Scientist: The surface this nanobody covers is a patch of strands, with neighbouring loops and a little helix, on a bacterial acyltransferase. Numbering runs sequentially along each chain.

Target: MQTPQSEILPYQISFPGLPLAVYRELAAHLRQVEGVEPYLIPQQSREFDYNQSQIEGLWIQFGENADSTCRQRVDQILAYYRNRYCSG

Starting binder: QVQLVESGGGLVQAGGSLRLSCAASGSSLTFFFGGWYRQAPGKQRELVATISSSGSTNYADSVKGRFTISRDNAKNTVYLQMNSLKPEDTAVYYCRHILREGYILDRYWGQGTQVTVSS

Colleague: All structures and outcomes here are a model's unverified predictions. Each trial changes the binder's best design so far, and only improvements carry forward.

Scientist: In the first trial, does F32Y/Y103M make a better binder?

Colleague: No, a far poorer one is predicted, with no reliable pose. In CDR1, F32 lay against the target's Y39, W59 and Q61. In CDR3, Y103 touched target R31 and made a backbone hydrogen bond to L40. Either replacement could be responsible.

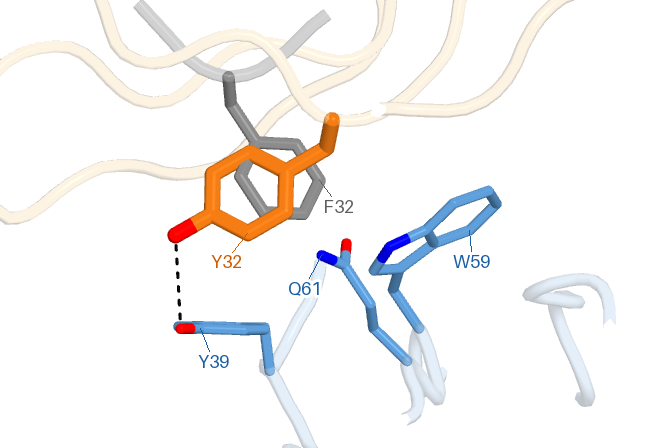
F32Y beside target Y39, W59 and Q61, with the old side chain gray, the new one orange and target residues blue. Throughout, dashed lines are the polar contacts of just the one model drawn; the text follows the consensus of the predictions, so the two can differ.

Scientist: Does F31L/F33Y/E101D/R107D improve affinity?

Colleague: No, predicted affinity drops, and the pose shifts. R107 lay along the target's I41 and Q44, hydrogen-bonded to P42 and Q44, and paired with acidic E56; aspartate only grazes Q44. Binder position 33 keeps target W59, while 31 and 101 have no steady contact.

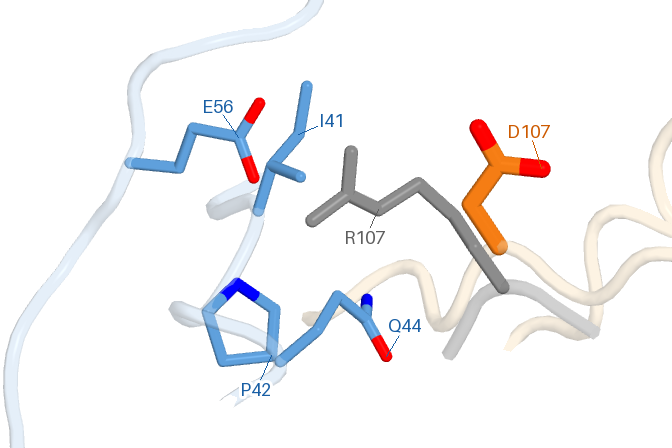
R107D with target I41, P42, Q44 and E56.

Scientist: How does R100S/G102R/L105D/Y108N bind by comparison?

Colleague: Far more weakly, the model suggests, with no dependable pose. R100 rested on target Y39, while G102 and Y108 hardly made contact. L105 covered the target's Y39 and W59 and bonded backbone to backbone with L40. Aspartate probably suits that aromatic surface poorly.

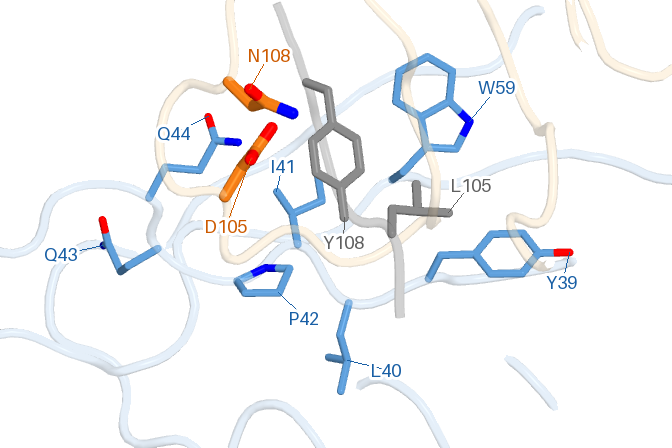
L105D and Y108N laid onto the earlier design's pose, with target Y39 through Q44 and W59.

Scientist: Does G102T/I104V/L105I/D106G do anything to binding?

Colleague: Yes, it greatly weakens predicted binding, leaving the placement uncertain. I104 sat against target P42, which D106 brushed. Valine is shorter and isoleucine branches nearer the backbone than leucine, so shape may matter, though both glycine changes also alter loop flexibility.

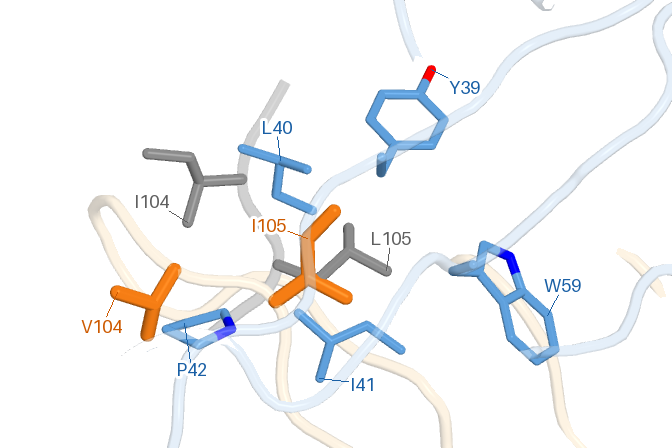
L105I and I104V with target Y39, L40, I41, P42 and W59.

Scientist: Is Y103F/L105F likely to be harmful?

Colleague: Yes, likely very harmful: no convincing pose emerges. Both binder positions supplied backbone bonds to target L40. The extra bulk at 105 or the missing hydroxyl at 103 might disturb that pairing.

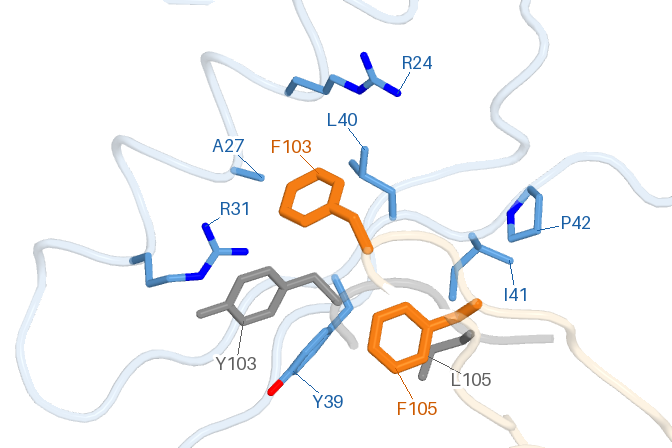
L105F and Y103F with target R24, A27, R31 and Y39 through P42.

Scientist: With F33Y/I98L/Y103R/D106Y, would binding remain the same?

Colleague: No, it is predicted to increase, so all four carry forward. Y33 adds target P10 to its W59 contact, L98 newly reaches W59, and Y106 settles against P42. R103 keeps the L40 bond and lies against target R31 despite their like charges. The wider nonpolar contact may outweigh R107 losing its I41 and P42 contacts and its packing against Q44.

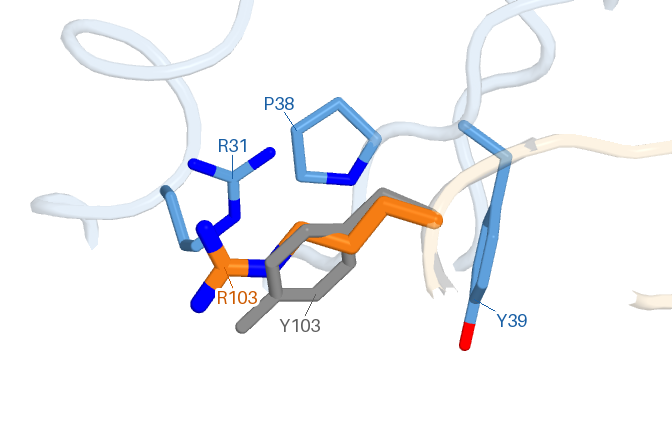
Y103R with target R31, P38 and Y39.

Scientist: Is L105N/R107H better than this new best design so far?

Colleague: No, it is predicted to be much poorer, without a trustworthy pose. Polar asparagine replaces the leucine covering target Y39 and W59, and histidine is ill suited to arginine's salt bridge with target E56.

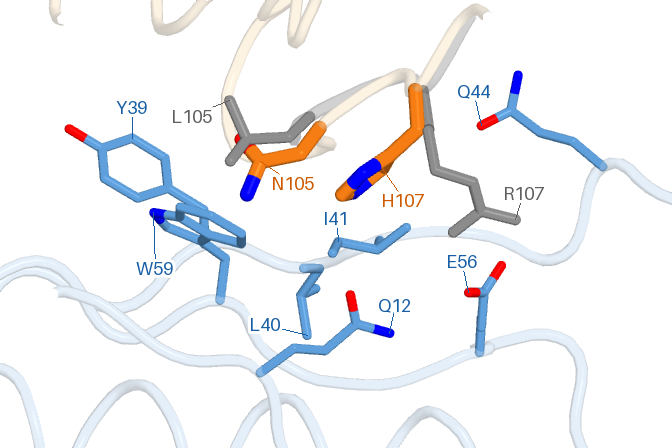
R107H and L105N laid onto the earlier design's pose, with target Q12, Y39, L40, I41, Q44, E56 and W59.

Scientist: Does S28T/R107D improve affinity?

Colleague: Yes, computed affinity improves, and both replacements stay. Position 28 makes no steady contact. D107 keeps the backbone bond to target Q44 but trades the E56 salt bridge for a like-charge encounter. Meanwhile binder R96 gains a hydrogen bond to target Q12, which may compensate. R107D appeared in a poorer variant earlier, so context seems to matter.

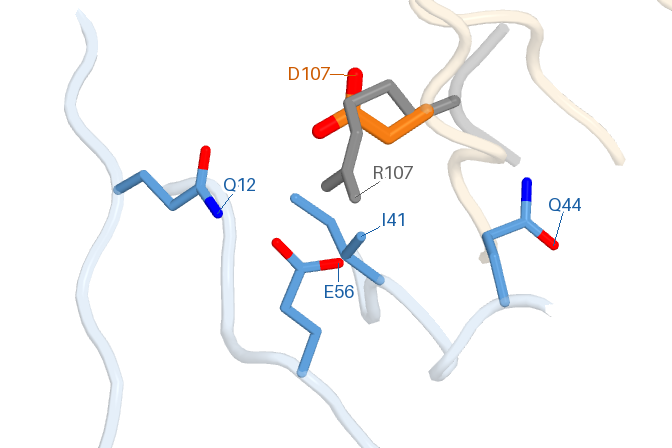
R107D with target Q12, I41, Q44 and E56.

Scientist: How does Y33F/N58W/R100M/R103I compare?

Colleague: It is expected to bind much more weakly. M100 scarcely reaches target Y39, and I103 leaves R31, though it keeps its L40 bond. F33 retains target W59, W58 in CDR2 gains L9, and I103 and I104 now lean on L40. Those gains apparently fail to offset the losses.

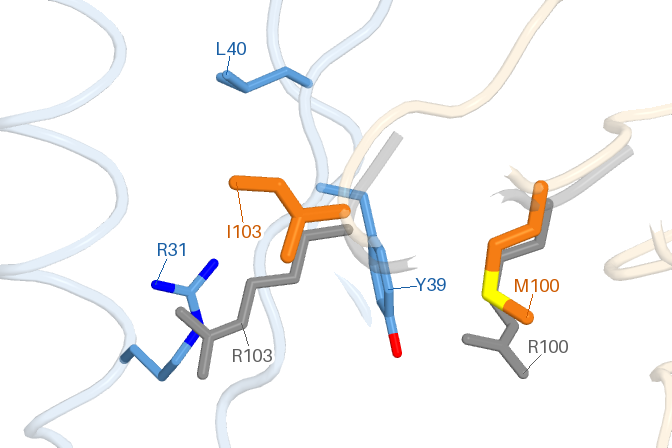
R103I and R100M with target R31, Y39 and L40.

Scientist: Does Y33Q/G55S/R100I/D107E affect binding?

Colleague: Yes, it weakens modelled binding. Q33 only skims target W59, probably for want of a ring. E107 loses the Q44 backbone bond, and binder R96 lets go of Q12. I100 still meets target Y39, and position 55 stays out of contact.

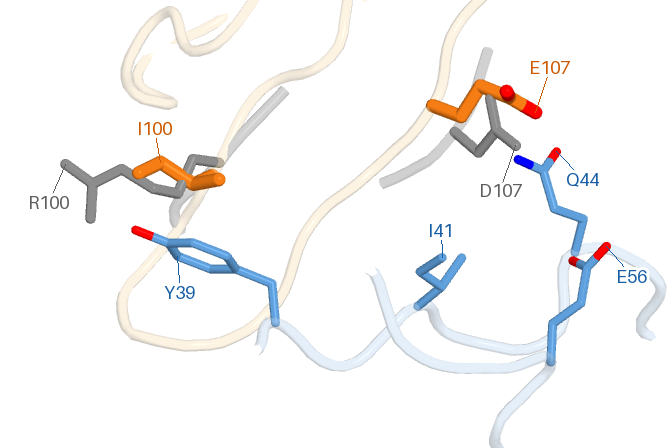
D107E and R100I with target Y39, I41, Q44 and E56.

Scientist: Is T30K/D107S likely to hurt?

Colleague: No, it is likely beneficial, and both carry forward. S107 keeps the backbone bond to target Q44 while removing a negative charge beside E56. Binder R96 now forms a salt bridge with E56, plausibly helped by that change. K30 has no steady contact, though its contribution can't be separated.

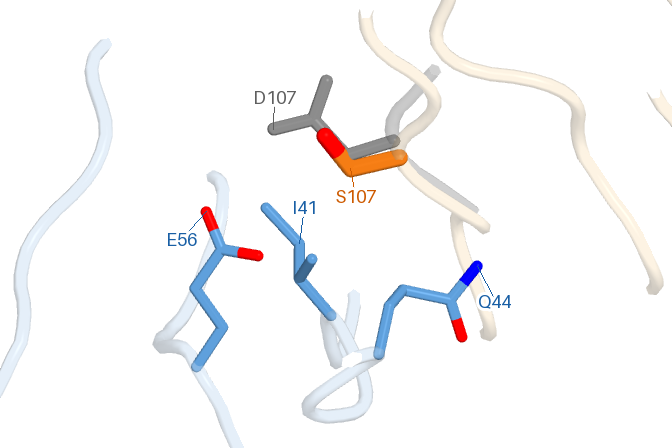
D107S with target I41, Q44 and E56.

Scientist: Would binding stay the same with Y33E/R96S?

Colleague: No, it would fall sharply in the prediction. E33 loses target P10 and nearly all contact with W59. Short, uncharged S96 makes neither of arginine's links to target Q12 and E56.

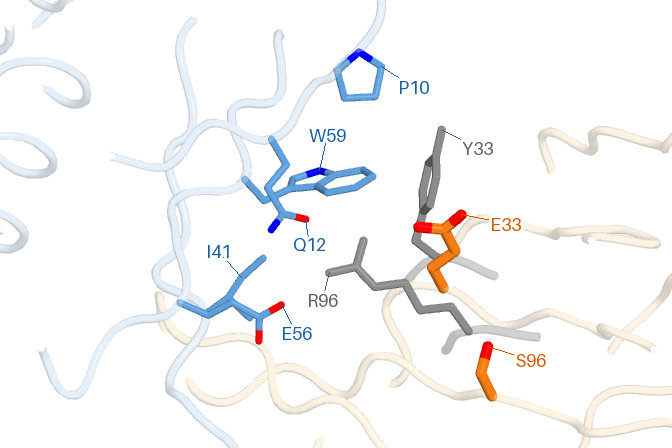
R96S and Y33E with target P10, Q12, I41, E56 and W59.

Scientist: Does K30R/S54G/R103Y/S107E make a better binder?

Colleague: No, a poorer one is predicted. Y103 keeps the target's R31 and L40 without the like-charge pairing, and positions 30 and 54 make no steady contact. E107 holds Q44, but the bridge from binder R96 to target E56 disappears, perhaps because an acid is nearby again.

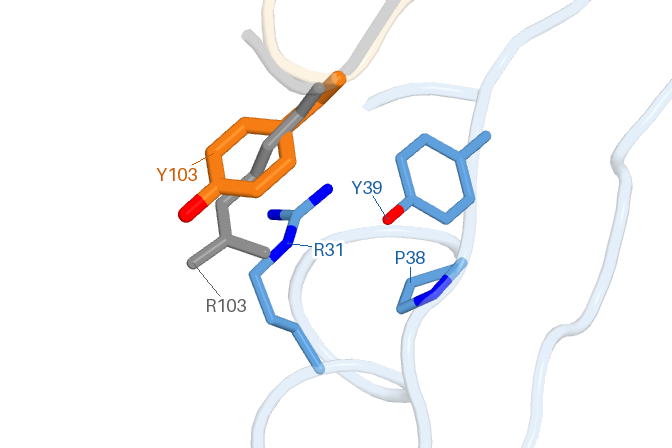
R103Y with target R31, P38 and Y39.

Scientist: Does Y33R/R100W improve affinity?

Colleague: No, predicted affinity drops steeply. R33 abandons target P10 and W59. W100 spreads across the target's Y39, W59 and Q61, while binder F32 loses all three, suggesting that tryptophan displaces it. L105 gains target I41, apparently too little to compensate.

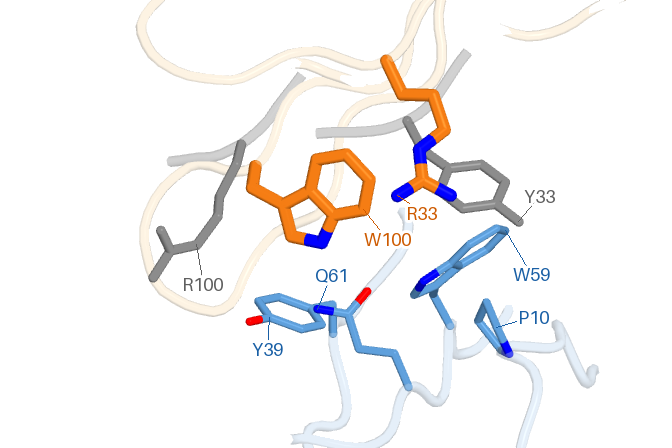
R100W and Y33R with target P10, Y39, W59 and Q61.

Scientist: How does R96N/L105Y bind?

Colleague: Far more weakly, by prediction, with no settled pose. Asparagine lacks arginine's reach and charge for target Q12 and E56, and tyrosine may be too large for leucine's place on Y39 and W59.

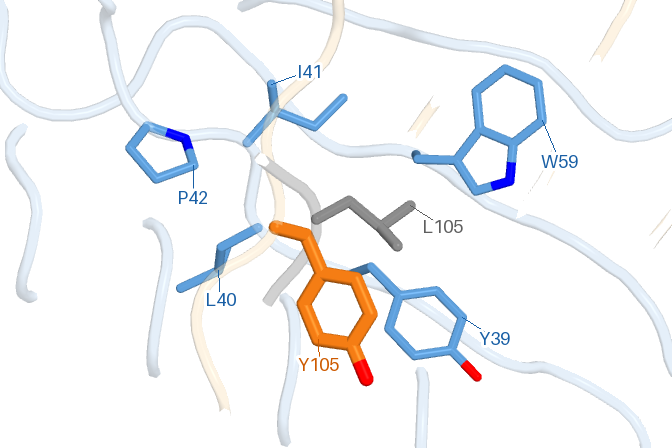
L105Y with target Y39, L40, I41, P42 and W59.

Scientist: Does F32W/R103L/Y106I/Y108F change binding?

Colleague: Yes, it is predicted to weaken it. W32 and L103 retain their predecessors' partners, and Y33 gains a hydrogen bond to target Q61. However, I106 loses target P42 and F108 loses a faint touch on Q44. Losing the ring against P42 is a plausible cause.

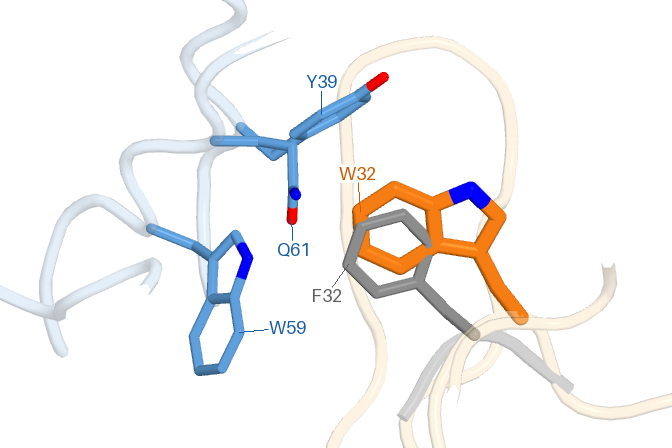
F32W with target Y39, W59 and Q61.

Scientist: Which design is best overall?

Colleague: The one carrying S28T/T30K/F33Y/I98L/Y103R/D106Y/R107S. It is predicted to bind far better than the start, with a confidently modelled interface.

Final binder: QVQLVESGGGLVQAGGSLRLSCAASGSTLKFFYGGWYRQAPGKQRELVATISSSGSTNYADSVKGRFTISRDNAKNTVYLQMNSLKPEDTAVYYCRHLLREGRILYSYWGQGTQVTVSS

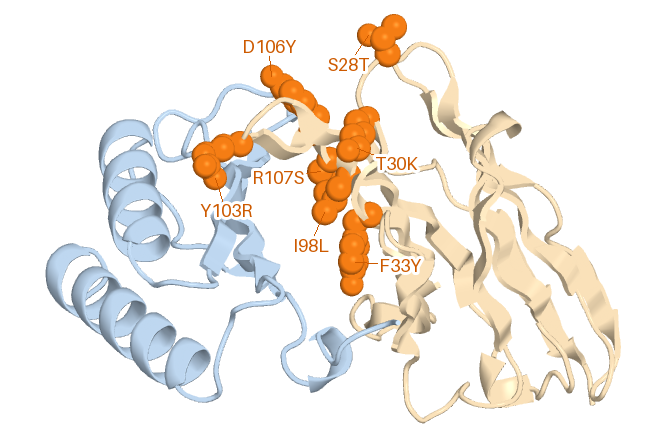
The final complex, with the target pale blue, the binder pale orange and side chains that differ from the start as orange spheres.

Scientist: What does this target want from a binder?

Colleague: The predictions favor covering its Y39 and W59 with the binder's aromatic F32 and Y33, leucines at 98 and 105, and the long side chain of R100. Binder positions 103 and 105 bond to the backbone of target L40, with arginine tolerated at 103, while I104 and Y106 cover target P42. Arginine at 96 serves target Q12 and E56, best alongside a small, neutral serine at 107, whose backbone holds Q44.

They disfavor polar or charged replacements for the ring at 33, tryptophan at 100, shortening R96, and an acid in place of S107. Every variant replacing L105 loses a reliable pose. Since replacements always come in groups, each of these preferences remains an inference.